# Nanobody substitutions at the surface of a YdhG-like protein

The target was a bacterial YdhG-like domain-containing protein. Its site spanned helices, strands and loops, presenting tyrosines, methionines and other nonpolar side chains alongside several charged ones.

Target sequence: MRTLLIAPYFMAMEDDRKLTAPNESHESLFDSVRPAARQRLEAIQAIVEQRVTDAERCVSYGMPAFRKKKIFFYFASFKNHIGIYPPVTEPAALVNELGPYRGLKGNLIFPHGEPLPIDLIGRVADALARQYAQEANA

Starting nanobody (VHH) sequence: ELQLVESGGGLVQAGGSLTVSCAASGFTYIFALEGWSRQAPGKERELVAYIILPGRTYYEDTVKGRFTISRDNAKNTLYLQMNSLKPEDTAMYYCARKVLDPDSKLYWGQGTQVTVSG

Co-folded model of the target and the binder:
């Protein structure tokens, strides 16, 4: 019996970078959503790249994401909303401004039927990049 | 701090069913990854099933079609429904869950024993 190398299981639970299926990309994940949601995901992708010019596209937990050394920004379309992760904890002014969009757990929720605040999302990307992707003060 | 408590293990006859649960204590969390591993005596721990935040699941080949992983976000609880149990499924079952935070680690429960006789 030939056992092909399907070994996601011994690495999946300890290394989240190994949970990406082969050939997953932002493009392939965007292909799987409705056209209207795809446009919103593309807008988020664009504003993150504009704000954090050294960000690299990646996929983690089956979600489009951005990293420098660490992943700092996850975004995905769900049935009723677009979610953005991880929670923003600083600066306080931004956290307060995000109040209308914060879920109970601190993640951001943007209902599909509501305007997408692209500039605010860009500032979220800046804040998360400073928090998680900055090396110099580790 | 996040603590995971498994329950629902026990002794069951071959062909029977059992549900194991994993409750997270403390604050409500967004989990990026939730899963079950098992370890039989004298064997290495092996992955059984997992679910990632968007909802996609994975099952080890020997349990596909018999086991179902699910979660209840309102109760902050992860489940593994095990049907058509076999003696080879006998193991300590461990819950593992990871918060969606770039700095978070994978948290493990202490396990719940499942014993399949016959």
């Amino acid at each position: 019996m030939r056992t092909l190398l399907i070994a996601p299981y011994f690495m999946a639970m300890e290394d989240d970078r190994k949970l990406t299926a082969p050939n997953e990309s932002h493009e392939s994940l965007f292909d799987s959503v409705r056209p209207a949601a795809r446009q919103r995901l593309e807008a988020i992708q664009a504003i993150v790249e504009q704000r954090v010019t050294d960000a690299e596209r990646c996929v983690s937990y089956g979600m489009p994401a951005f990293r420098k050394k660490k992943i700092f920004f996850y975004f995905a379309s769900f049935k009723n909303h677009i979610g953005i992760y991880p929670p923003v904890t600083e600066p306080a002014a931004l956290v307060n401004e995000l109040g209308p969009y914060r879920g109970l757990k601190g993640n951001l929720i943007f209902p599909h039927g509501e305007p997408l605040p692209i500039d605010l999302i860009g500032r979220v990307a800046d804040a998360l990049a400073r928090q998680y992707a900055q090396e110099a003060n580790a | 701090e996040l603590q995971l408590v498994e329950s629902g293990g026990g002794l069951v006859q071959a062909g029977g069913s059992l549900t194991v649960s994993c409750a997270a204590s403390g604050f409500t969390y967004i989990f990026a990854l939730e899963g079950w591993s098992r370890q039989a005596p004298g064997k290495e721990r092996e992955l059984v099933a997992y679910i990632i935040l968007p909802g996609r699941t994975y099952y080890e080949d020997t349990v596909k079609g018999r086991f179902t992983i699910s979660r209840d976000n309102a109760k902050n609880t992860l489940y593994l429904q095990m049907n058509s149990l076999k003696p080879e499924d006998t193991a300590m079952y461990y819950c593992a869950r990871k918060v969606l935070d770039p700095d978070s680690k994978l948290y493990w429960g202490q396990g719940t024993q499942v014993t399949v006789s016959g």

All structures and outcomes here were computed, so each ranking reflects a predicted interface rather than measured binding. Numbering is sequential along each chain and follows no antibody scheme. Each candidate was made by substitution in the incumbent, the best nanobody so far.

## CDR2 and neighbouring CDR1

The first candidate had threonine in place of Ile52, a CDR2 residue that rested against target Tyr61. It ranked better and became the incumbent. Thr52 only grazed Tyr61, while framework Asn76 gained a hydrogen bond to target Lys105. The smaller side chain may have let the nanobody settle more comfortably.

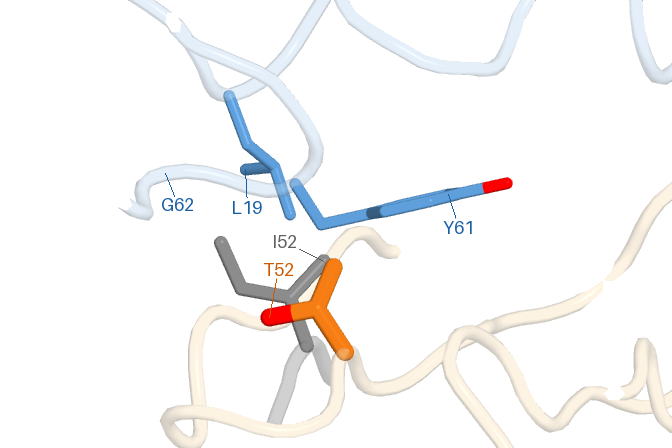
Threonine (orange) in place of Ile52 (gray), with target Leu19, Tyr61 and Gly62 in blue. Dashes in these pictures mark polar contacts in a single prediction; the text counts only contacts that most of the models share.

Methionine in place of Tyr50, which lay against target Leu19, ranked about the same and was not kept. The flexible side chain reached both Met13 and Leu19 of the target, without evident benefit.

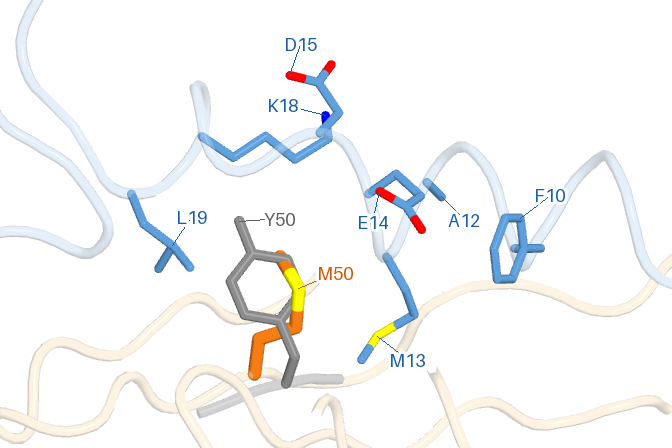
Methionine in place of Tyr50, near target Met13, Lys18 and Leu19.

The next candidate combined tryptophan in place of Ala32, a CDR1 contact of target Tyr61, with phenylalanine in place of Leu53, a CDR2 contact of target Met63 and Tyr85. It ranked far worse, and the nanobody could not be placed reliably on the target. Crowding was plausible, but the two enlargements could not be judged separately.

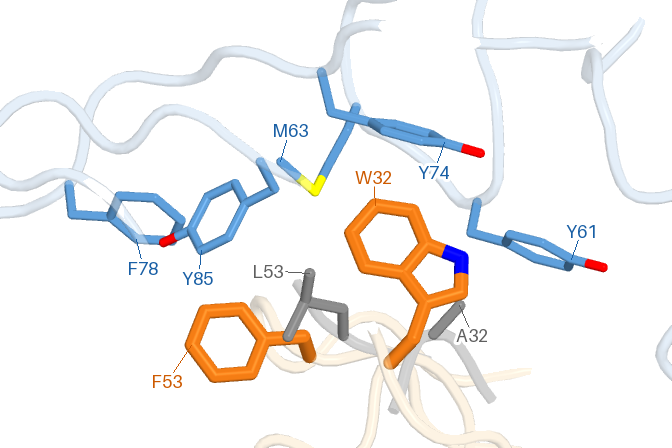
Tryptophan in place of Ala32 and phenylalanine in place of Leu53, with target Tyr61, Met63 and Tyr85.

Glutamate in place of Tyr58 altered a CDR2 position that then had no consistent target contact. The ranking hardly moved, and the incumbent stayed. Glutamate found no lasting partner either, which probably explained the indifference.

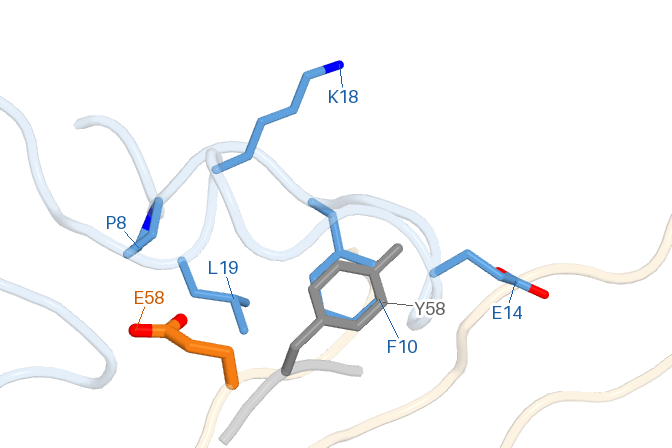
Glutamate in place of Tyr58, with target Glu14, Lys18 and Leu19.

Proline in place of Tyr29, a CDR1 residue that brushed target Lys105, was paired with methionine in place of Tyr50, beside target Leu19. This candidate ranked better, and both substitutions were carried forward. Pro29 still only brushed Lys105, while Met50 met target Met13 and Leu19. Binder Thr52 also gained contact with Leu19, and binder Ala96 with Met13. Since Met50 alone had been neutral, the gain pointed to proline, perhaps through a stiffer CDR1, or to the combination.

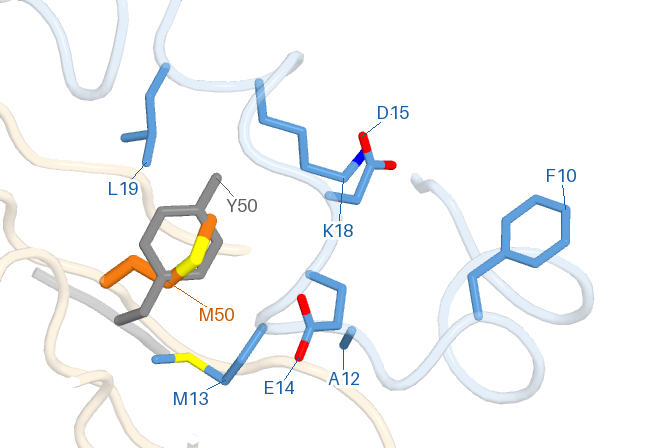
Methionine in place of Tyr50, beside target Met13 and Leu19.

## Around target Met13 and Tyr61

With methionine in place of Glu34, a CDR1 residue in faint contact with target Met13, the nanobody ranked worse. Met34 found no stable partner, the pose shifted, and binder Leu33 and Met50 both lost Met13. New CDR2 contacts with target Phe78 and Glu24 apparently did not compensate.

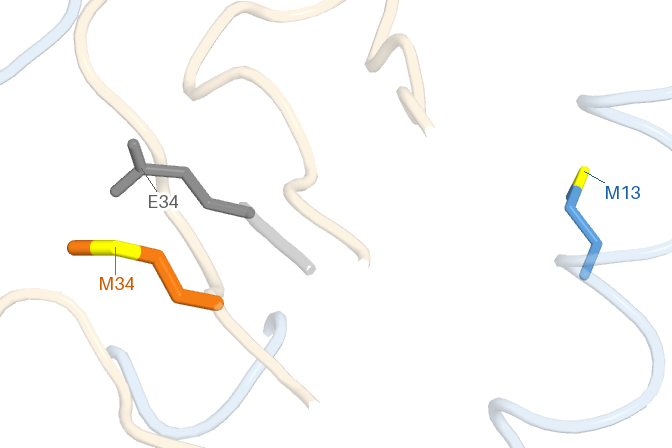
Methionine in place of Glu34, with target Met13.

Tyrosine in place of Thr52 changed a residue nestled against target Leu19 and Tyr61. The candidate ranked far worse. Tyr52 kept only Tyr61, and in the shifted pose binder Arg56 lost target Leu19 while binder Tyr58 lost target Lys18. Together with threonine's advantage over isoleucine, this suggested limited room at position 52.

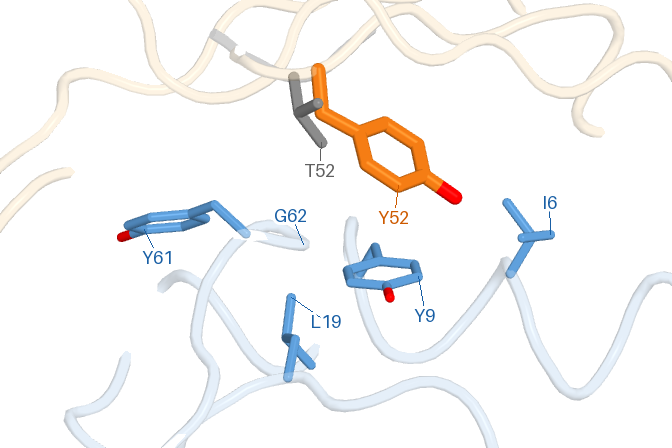
Tyrosine in place of Thr52, near target Leu19, Tyr61 and Gly62.

Another candidate carried phenylalanine in place of Ala32 and tyrosine in place of Pro54, whose respective target partners were Tyr61 and Met63. It ranked far worse. Phe32 still met Tyr61, and Tyr54 reached target Ala76 and Phe78 and hydrogen-bonded to the backbone of target Ser77. However, the nanobody moved, drawing its Thr52 and Arg56 away from target Leu19. Either ring, or both, may have forced that movement.

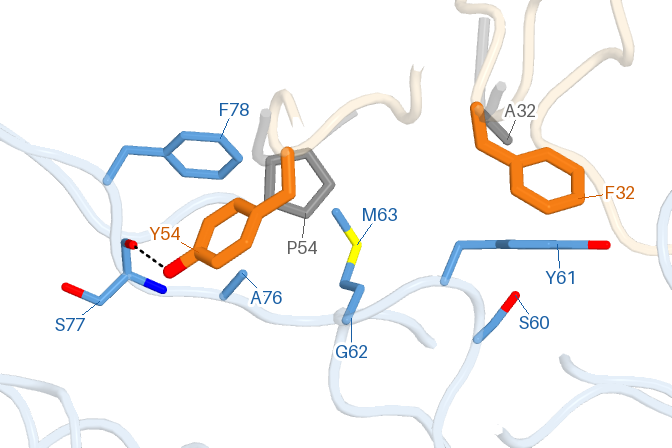
Tyrosine in place of Pro54 and phenylalanine in place of Ala32, with target Tyr61, Met63, Ser77 and Phe78.

## Charged positions across the loops

In CDR3, glutamate in place of Asp101, which skimmed target Tyr132, left the ranking essentially unchanged and was not adopted. Glu101 made no persistent contact. Keeping the same charge at so marginal a position probably changed little.

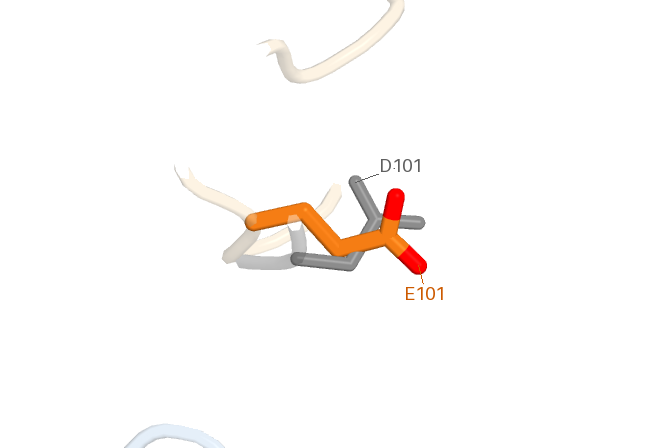
Glutamate in place of Asp101, with no target residue near enough to draw.

Aspartate in place of Thr28, a light CDR1 contact of target Lys105, came together with tyrosine in place of Lys98, which lay along target Tyr61 from CDR3. The pair ranked far worse. Asp28 formed a salt bridge with Lys105, and Tyr98 touched target Met13 and Tyr61, but a change of pose separated binder Thr52 and Arg56 from target Leu19. Those losses seemed to outweigh the additions.

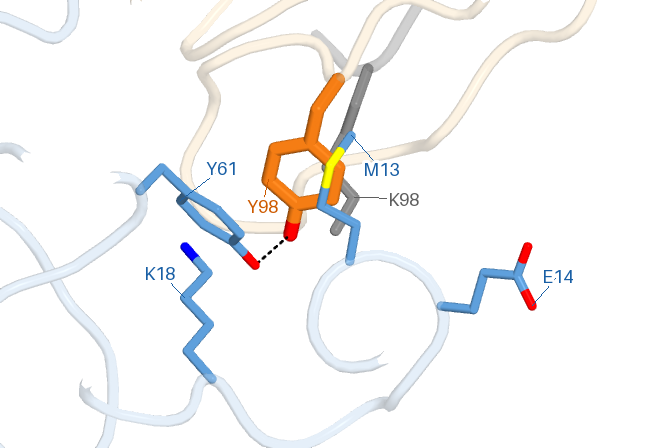
Tyrosine in place of Lys98, near target Met13 and Tyr61.

Glutamate in place of Arg56 reversed a charge in CDR2. The arginine had leaned on target Leu19, hydrogen-bonded to its backbone and formed a salt bridge with target Glu24. This candidate ranked worse. Glu56 sat close to the likewise negative Glu24, and repulsion probably contributed to a shift in which binder Met50 lost Leu19 and binder Thr52 lost both its target contacts.

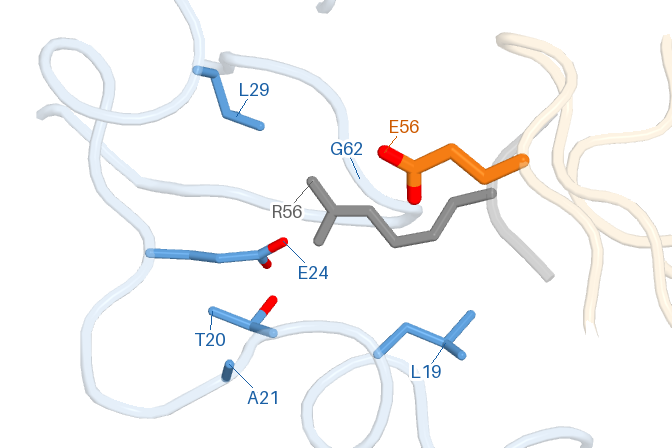
Glutamate in place of Arg56, with target Leu19, Thr20 and Glu24.

Aspartate in place of Thr28, at the fringe of target Lys105, was then tried alone. It ranked about level with the incumbent, which was retained. The salt bridge formed again, but binder Asn76 lost its hydrogen bond to the same lysine, possibly an even trade. This implicated Tyr98, alone or in combination, in the earlier pair's decline.

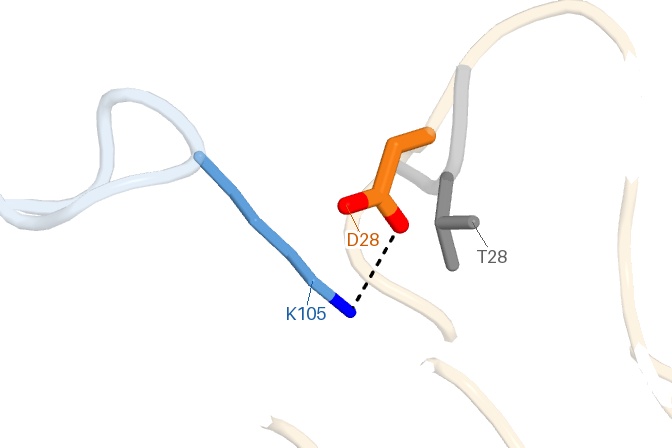
Aspartate in place of Thr28, beside target Lys105.

## The aromatic face from target Tyr61 to Tyr85

Tryptophan in place of Ala32, whose methyl group met target Tyr61, was also tested singly. The candidate ranked far worse and yielded no trustworthy arrangement of the complex. Tryptophan alone was therefore enough for a large decline, probably because its ring could not fit beside Tyr61.

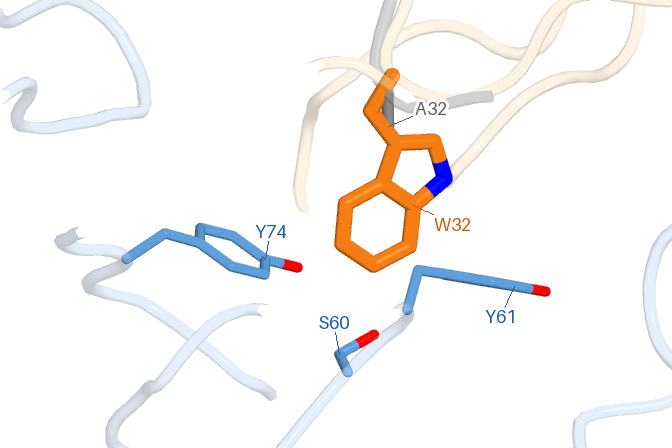
Tryptophan in place of Ala32, with target Ser60, Tyr61 and Tyr74.

Alanine in place of Leu53 shortened the side chain lying against target Met63 and Tyr85. It ranked far worse. Ala53 made only glancing contact with target Met63 and Phe78, suggesting that leucine's nonpolar bulk was needed to cover these strand residues.

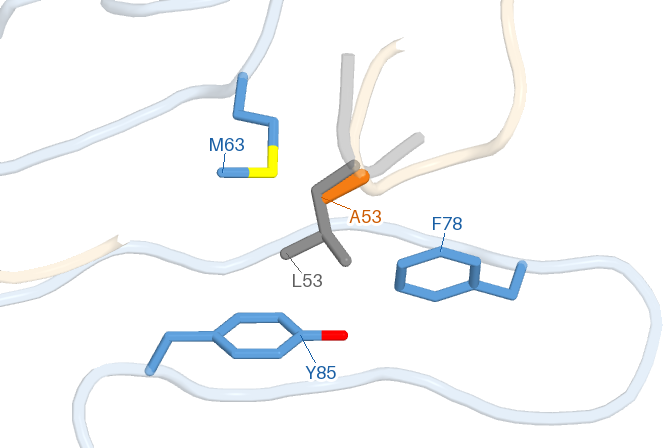
Alanine in place of Leu53, with target Met63, Phe78 and Tyr85.

Isoleucine in place of Leu100 moved the branch point of a CDR3 side chain that contacted target Tyr61, Tyr74 and Tyr85. The candidate ranked better and became the incumbent. Ile100 kept Tyr74 and Tyr85 but exchanged Tyr61 for target Pro86. Binder Pro102 also gained Pro86, and binder Leu53 moved from target Met63 to Phe78. With side-chain size unchanged, a closer match of shape was the likely reason.

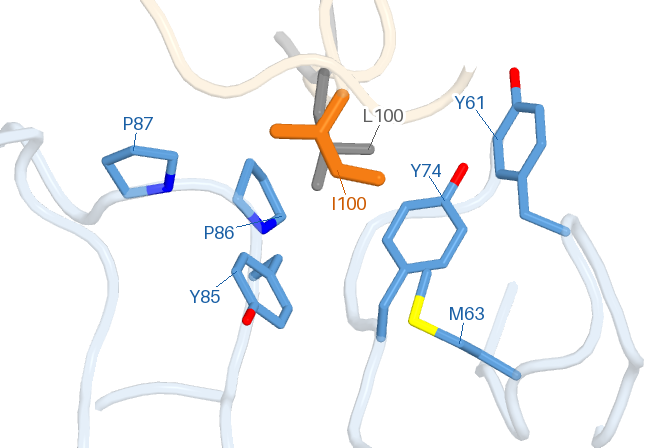
Isoleucine in place of Leu100, among target Tyr61, Tyr74, Tyr85 and Pro86.

## The whole interface

That candidate was the best overall, carrying Pro29, Met50, Thr52 and Ile100. It ranked far better than the starting nanobody, and its interface was predicted with confidence.

Final sequence: ELQLVESGGGLVQAGGSLTVSCAASGFTPIFALEGWSRQAPGKERELVAMITLPGRTYYEDTVKGRFTISRDNAKNTLYLQMNSLKPEDTAMYYCARKVIDPDSKLYWGQGTQVTVSG

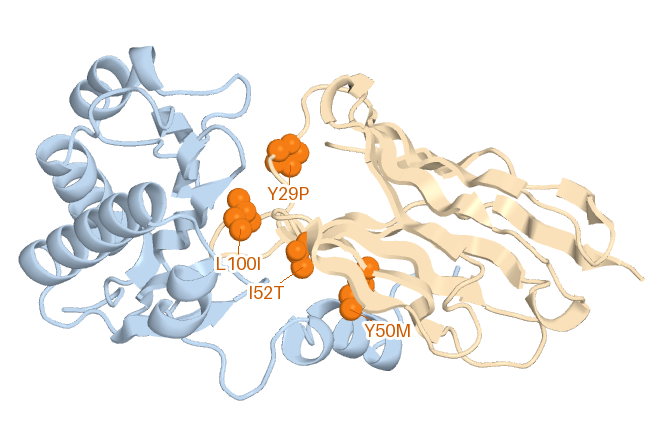
The final complex, with the target pale blue, the nanobody pale orange and side chains differing from the start as orange spheres.

The predictions favored medium-sized aliphatic side chains on the target's aromatic face: leucine at binder position 53 and isoleucine at 100, joined on target Tyr85 by the unvaried Ile30. Beside target Tyr61 they favored small residues, alanine at 32 and threonine at 52. Arginine at 56 suited target Leu19 and Glu24, while proline at 29 with methionine at 50 accompanied fuller coverage of target Met13 and Leu19. Binder Asp103 formed a salt bridge with target Lys70, though its importance went untested.

The predictions disfavored large rings at binder positions 32 and 52, and probably 98, as well as alanine at 53, a negative charge at 56 and methionine in place of Glu34. New contacts did not pay when the nanobody shifted and loosened its modelled hold on target Met13 or Leu19.